Q: The target is a PaaI family thioesterase from Bacillota, with this sequence: MEISRELFDRLVDLRRTTNRFMIEAGIEITEAEEGTATTKLVTSEQKHQNPQGVVQGGVLMTMADAAMATALVSFNDAVATVDMNYHFLGAVHSGDTVICRATIIKAGRKVVVTEAMLYVEERLIGRATATFLRSGRKMIEE

The starting nanobody, numbered sequentially like the target, is: QVQLVESGGGLVQVGGSLRLSCVVSGSVFKDYLVGWYRQAPGKRREMVADITATGHTRYAGSVKGRFTISRDNAKKTSYLQMNNVKPEDTGVYYCRLLGARTYWGQGTQVTVSS

Co-folded model of the target and the binder:
């Protein structure tokens, strides 16, 4: 890792504390290392349920985007999501805890490709890939 | 009931090769990321390599070009091929599964002698 552990931890904390949409949804960054990150969501009927009584798919996509974007914080580079492909592989019901594990699969100067796997207990309930564009603008100036 | 057993460690001369194996018992493997980590005396545990469920690999800069990670989903096994080993590769090597839960193996000692 080319940046210090101290800077890395500050970058993770910045994401944990300033992403208002993630916070409002109840999505928590629970683990981060160089090139990997984990988000967790304890789902609830009040916050996350869709009209069919299952967890709204967009919330799952949100926690995947957050995990994949966090996986690349070690670049200290502001990024934008260019695209995401998400496969809904299983239903999630209110009260379920969702774990999302993201990793970088290819990193270039401008473009980073990531993937994420989402689980309820041992069931794989979703899988995503996303492409991020690196802006060249540091998230934290030293 | 998920168990990770590393094997293949031991003494190897500088410039030599070793192949480590991590065999997983139980029902989890296919959808998990597999990682290899190492810990030298007095140092923090560090990532060496990992491989996603879909086969994408990453390597620490210190081992890139010398080590190769692979997985065999049918055998629930991951391999770490260590070539051209150096004294700084000495340490306890741990297998990790990352998915719905995190699982760690007990580790296997690798000692590089001059």
């Amino acid at each position: 890792m080319e940046i210090s552990r101290e800077l890395f931890d500050r970058l993770v904390d910045l994401r944990r504390t300033t992403n208002r949409f993630m916070i409002e949804a109840g999505i928590e960054i629970t683990e981060a290392e160089e090139g990997t990150a984990t988000t967790k969501l304890v789902t609830s009927e009040q916050k996350h349920q869709n009209p069919q009584g299952v967890v709204q798919g967009g919330v799952l996509m949100t926690m995947a985007d957050a995990a994949m974007a966090t996986a690349l914080v070690s670049f200290n580079d502001a990024v934008a999501t260019v695209d995401m492909n998400y496969h809904f592989l299983g239903a999630v019901h209110s009260g379920d805890t969702v774990i999302c594990r993201a990793t970088i699969i290819k990193a270039g100067r401008k473009v980073v490709v990531t993937e994420a796997m989402l689980y309820v207990e041992e069931r794989l309930i979703g899988r995503a890939t996303a492409t991020f564009l690196r802006s060249g603008r540091k998230m934290i100036e030293e | 009931q998920v168990q990770l057993v590393e094997s293949g460690g031991g003494l190897v001369q500088v410039g030599g090769s070793l192949r480590l194996s991590c065999v997983v018992s139980g029902s989890v493997f296919k959808d998990y990321l597999v990682g290899w980590y190492r810990q030298a005396p007095g140092k923090r545990r560090e990532m060496v390599a990992d491989i996603t469920a879909t086969g994408h690999t990453r390597y620490a800069g210190s081992v890139k070009g010398r080590f190769t990670i692979s997985r065999d989903n049918a055998k629930k096994t991951s391999y770490l091929q260590m070539n051209n080993v150096k004294p700084e590769d000495t340490g306890v090597y741990y297998c990790r599964l990352l998915g719905a839960r995190t699982y760690w193996g007990q580790g296997t000692q690798v000692t590089v002698s001059s």

A: All structures and outcomes here come from computational prediction, so real binding may differ.

Q: What does T54A do in the binder's CDR2?

A: Computed binding is essentially unchanged. Alanine cannot keep Thr54's hydrogen bond to target Glu115, though new contacts elsewhere, including a salt bridge from binder Arg44 to target Asp9, may compensate. The starting design remains the baseline.

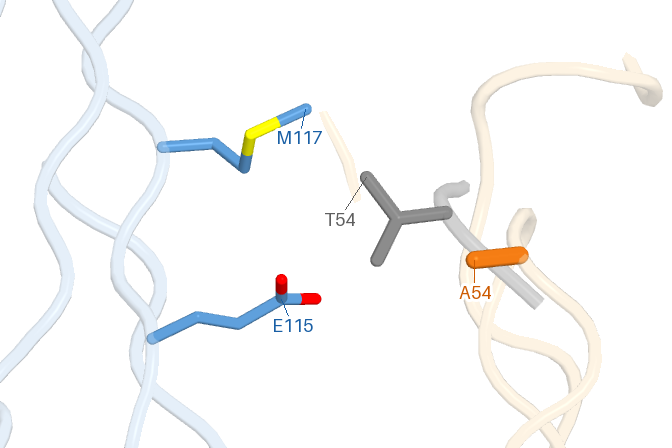
T54A beside target Glu115 and Met117, with the old side chain gray, the new one orange and target residues blue. In every panel, a dashed line is a polar contact in that particular model; the text goes by what most predictions agree on, which may be fewer bonds.

Q: And G99S, in CDR3?

A: It ranks lower and is dropped. Serine keeps glycine's backbone hydrogen bond to target Arg101 and adds a bond to target Glu122, but neighboring binder Ala100 loses its packing against target Tyr119 and Glu122. Even a small side chain seems to disturb this loop.

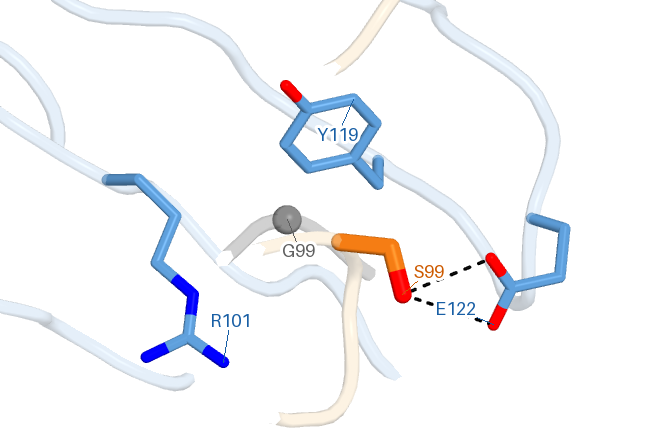
G99S with target Arg101, Tyr119 and Glu122.

Q: What about L33Q, in CDR1?

A: This is a predicted gain, and it becomes the baseline. Leucine rests against Thr103 on a target strand, whereas glutamine only grazes it. Binder Ala100 picks up target Glu121 while binder Arg58 loses target Gly35, so the contacts offer no clear explanation.

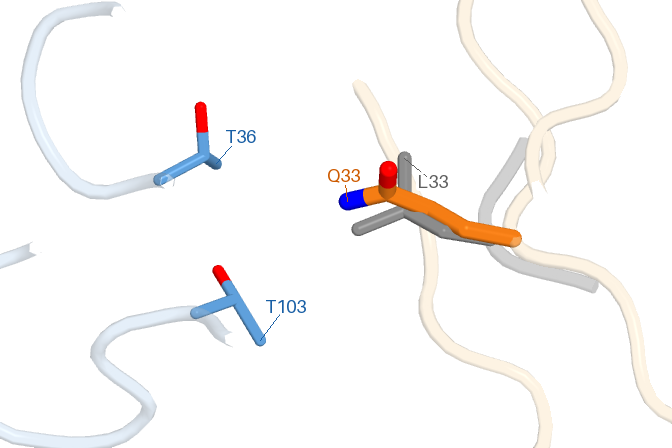
L33Q near target Thr36 and Thr103.

Q: How does R101N fare in the binder's CDR3?

A: It ranks about level, so the baseline stays. A salt bridge to Glu122, in a target loop, becomes a hydrogen bond, suggesting that the positive charge is dispensable here.

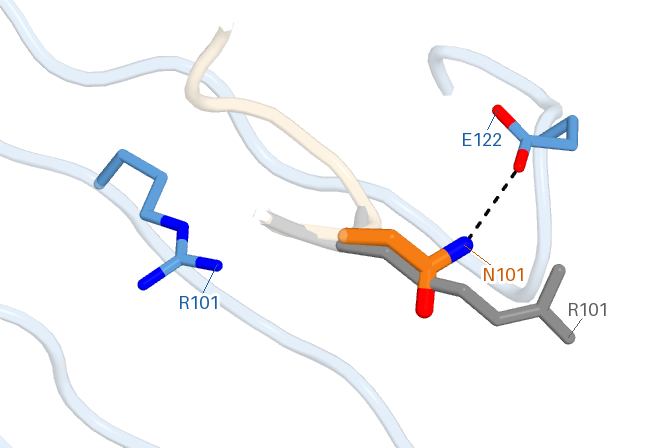
R101N with target Arg101 and Glu122.

Q: And R101Y at the same position?

A: The calculation shows no real preference, and arginine stays. Tyrosine lies against target Glu121 and Glu122, and binder Tyr32 gains contacts with target Tyr119 and Glu122, which may offset the lost salt bridge.

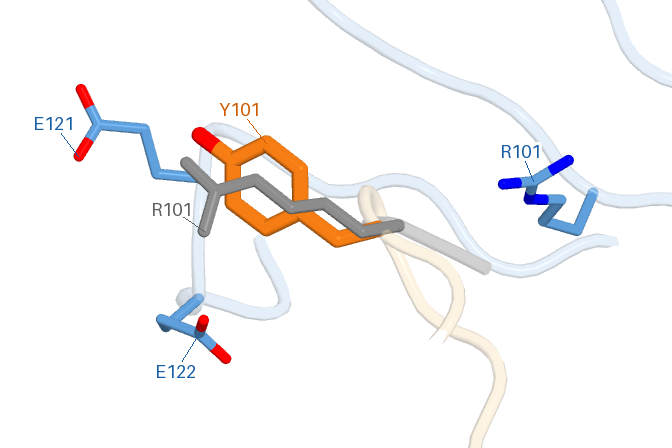
R101Y with target Arg101, Glu121 and Glu122.

Q: What happens with G99L?

A: Computed binding goes down sharply, so glycine stays. The backbone bond to target Arg101 survives and leucine reaches target Glu122, but binder Ala100 again leaves target Tyr119 and Glu122. Together with serine, this suggests that the bigger the side chain, the worse the loop fits.

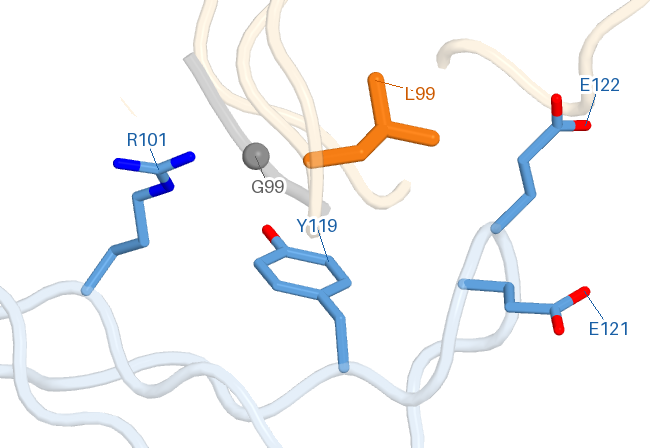
G99L among target Arg101, Tyr119, Glu121 and Glu122.

Q: What does T102I do in CDR3?

A: It is predicted to strengthen binding and joins the baseline. Threonine hardly reaches target Arg101 at this stage, while isoleucine packs against it, plausibly using the hydrocarbon stretch of the arginine side chain. Binder Arg96 also gains a salt bridge to target Glu33.

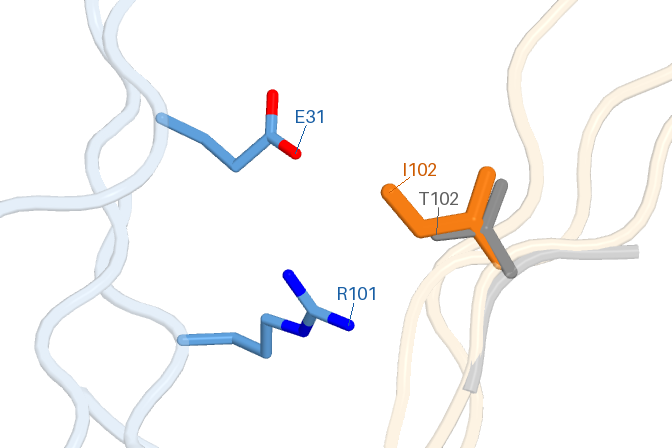
T102I beside target Glu31 and Arg101.

Q: How about T54S?

A: The ranking holds steady, and threonine is retained. Serine's hydroxyl makes the same hydrogen bond to target Glu115, so threonine's methyl group appears to add little.

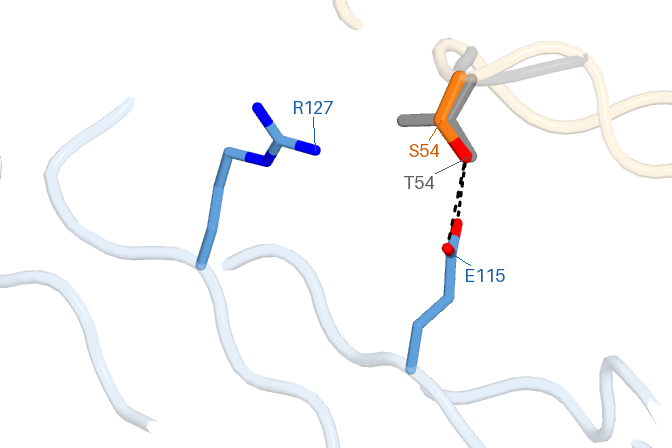
T54S with target Glu115 and Arg127.

Q: What does R101Y do now that the binder has Ile102?

A: This time it is a predicted loss and is set aside. Binder Arg101 now only brushes target Arg101 and Glu122, while tyrosine again packs against target Glu121 and Glu122. Those contacts do not explain the drop, but an edit's effect can evidently depend on its neighbors.

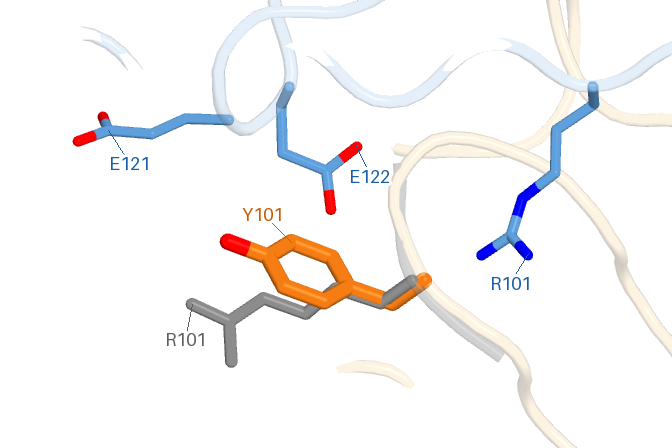
R101Y alongside target Arg101, Glu121 and Glu122.

Q: And L98E, in CDR3?

A: The calculation strongly disfavors it, so leucine stays. Glutamate keeps leucine's packing on target Arg101 and adds a salt bridge. However, binder Arg96 ends up near that same positive residue, and binder Val28, Tyr37 and Arg58 each lose a contact. Shielding a charged group from water may also cost more than the bridge repays.

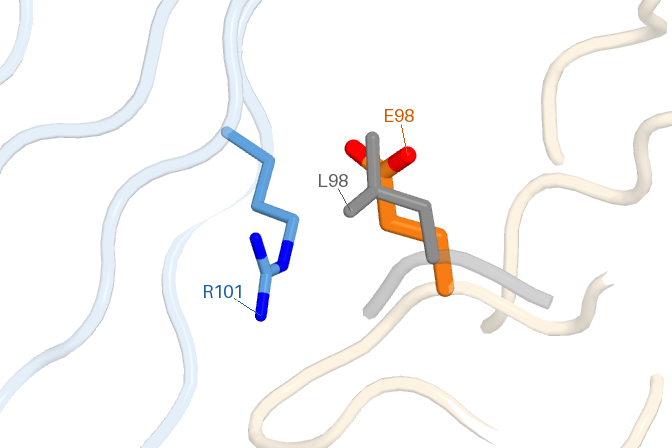
L98E beside target Arg101.

Q: What comes of A100G, also in CDR3?

A: Predicted binding barely moves, and the baseline stands. Without alanine's methyl group, packing against target Tyr119 and Glu122 fades. A new salt bridge from binder Arg101 to target Glu121 may help make up the difference.

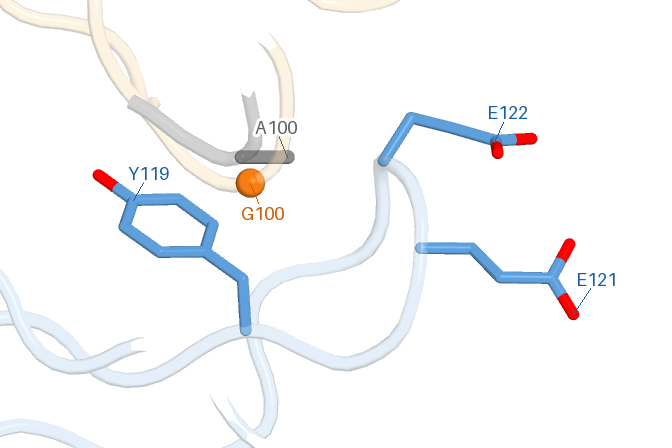
A100G near target Tyr119, Glu121 and Glu122.

Q: What about R58S, in CDR2?

A: It ranks far lower and is not kept. Arginine hydrogen-bonds to the backbone of target Glu34 and lies against Gly35 in the same loop. Serine, probably too short to reach, makes no lasting contact, and binder Tyr37 also loses its bond to target Glu33.

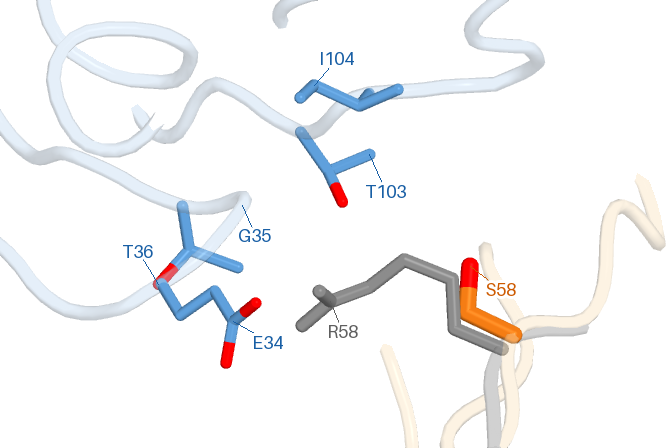
R58S with target Glu34, Gly35, Thr36, Thr103 and Ile104.

Q: How does I102Y compare with the baseline?

A: Computed binding goes down, so isoleucine remains. Tyrosine still packs against target Arg101 and adds a hydrogen bond to target Glu31, but binder Val28 and Tyr37 lose their contacts with target Glu122 and Glu33. The larger ring may shift how the nanobody sits.

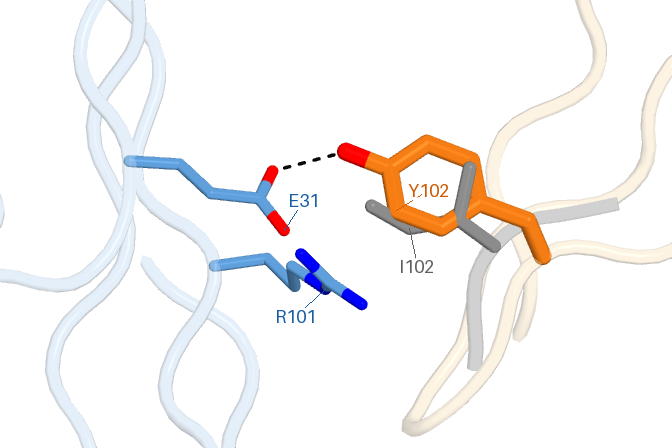
I102Y with target Glu31 and Arg101.

Q: And A100I?

A: This brings a large predicted loss, and alanine stays. Isoleucine keeps the contacts with target Tyr119 and Glu122, adds Glu121, and makes a backbone bond to target Arg101. Nothing there accounts for the loss, though a bulky, branched residue may strain a loop that accepts alanine or glycine.

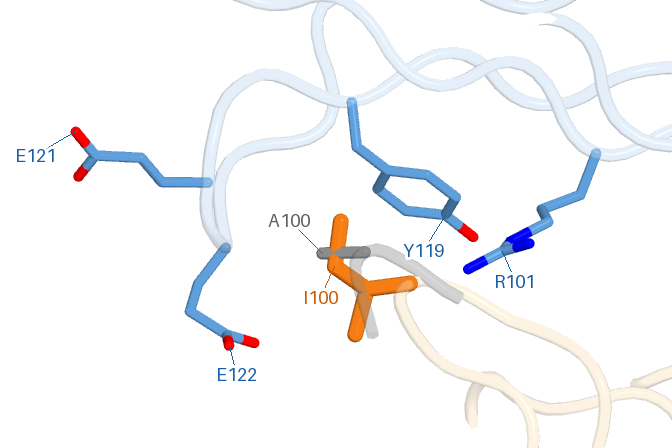
A100I among target Arg101, Tyr119, Glu121 and Glu122.

Q: What does R96K do at the base of CDR3?

A: It makes no appreciable difference to the ranking and is not carried forward. Lysine preserves both the positive charge and the salt bridge to target Glu33.

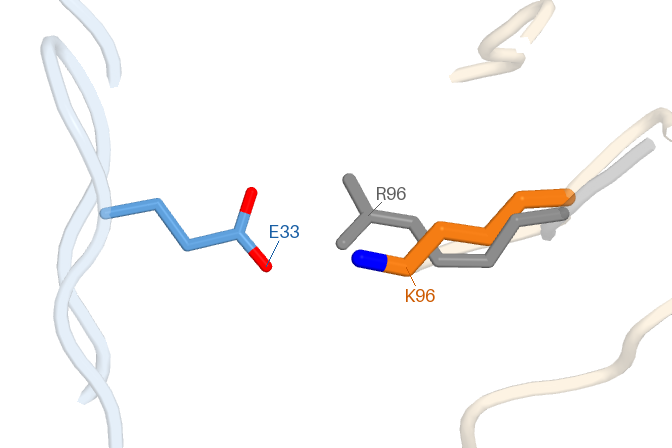
R96K beside target Glu33.

Q: What happens with L98W?

A: The calculation favors it, making it the new baseline. Leucine contacts only target Arg101, whereas tryptophan spreads across Thr36, Ala37, Arg101 and Ala102 on the target's strands. That broad packing seems to outweigh the loss of the bonds from binder Tyr37 and Arg96 to target Glu33.

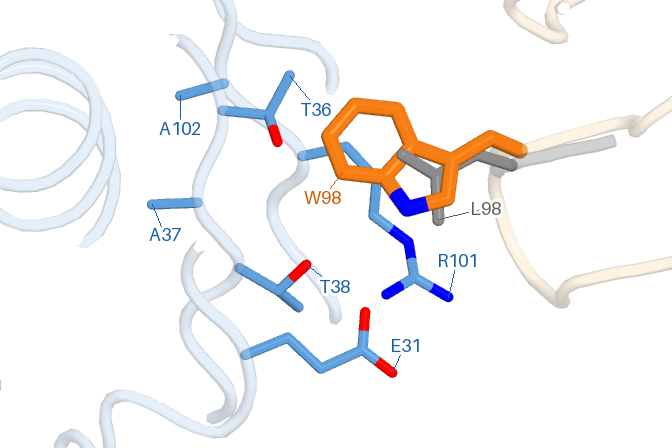
L98W with target Glu31, Thr36, Ala37, Thr38, Arg101 and Ala102.

Q: And Q33Y?

A: It ranks about the same, so glutamine stays. Where glutamine only skims target Thr103, tyrosine packs against Thr103 and Met117 and hydrogen-bonds to target Glu115. Binder Thr54 loses its hold on that glutamate, so the edit may simply trade one contact for another.

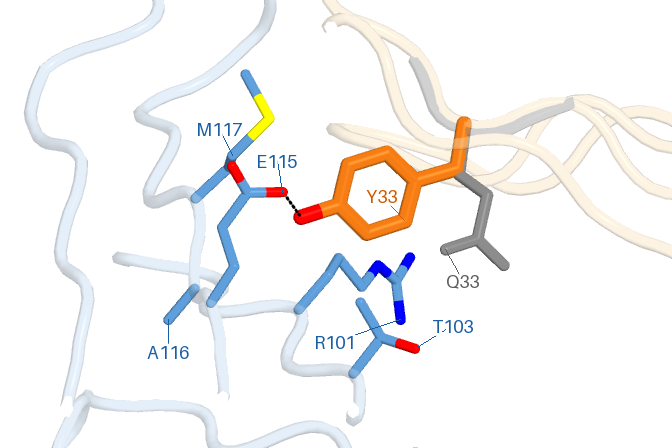
Q33Y with target Arg101, Thr103, Glu115, Ala116 and Met117.

Q: Which design comes out best overall?

A: The one combining L33Q, T102I and L98W, which ranks far above the start and has a confidently predicted interface: QVQLVESGGGLVQVGGSLRLSCVVSGSVFKDYQVGWYRQAPGKRREMVADITATGHTRYAGSVKGRFTISRDNAKKTSYLQMNNVKPEDTGVYYCRLWGARIYWGQGTQVTVSS

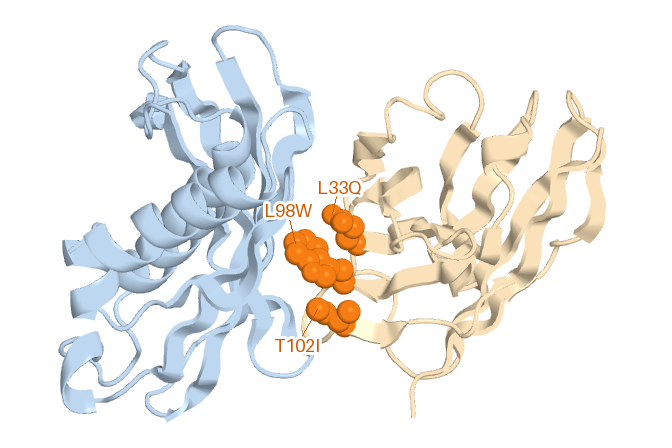
The final complex, with the target pale blue, the binder pale orange and side chains that differ from the start as orange spheres.

Q: What does this target want from a binder?

A: The predictions favor mostly nonpolar packing around target Arg101, with a broad aromatic residue at binder position 98 and a compact hydrophobic one at 102. Between them, CDR3 does best with glycine at 99, whose backbone bonds to that arginine, and alanine or glycine at 100. In CDR2, binder Arg58 is worth keeping for its reach to target Glu34 and Gly35.

In CDR1, position 33 ranks better with glutamine than leucine, and tyrosine does about as well as glutamine. Binder Val28, Asp31, Tyr32 and Tyr103 together contact target Tyr119, Glu122 and Leu124, and binder His56 meets target Ile105, though no variant tests these positions. Binder position 54 tolerates other small residues, and 96 accepts lysine.

The calculation disfavors serine or leucine at binder position 99, isoleucine at 100, glutamate at 98, serine at 58, tyrosine at 102, and tyrosine at 101 once Ile102 is present. Several of these add a hydrogen bond or salt bridge, so an extra polar contact alone is a poor guide to predicted binding.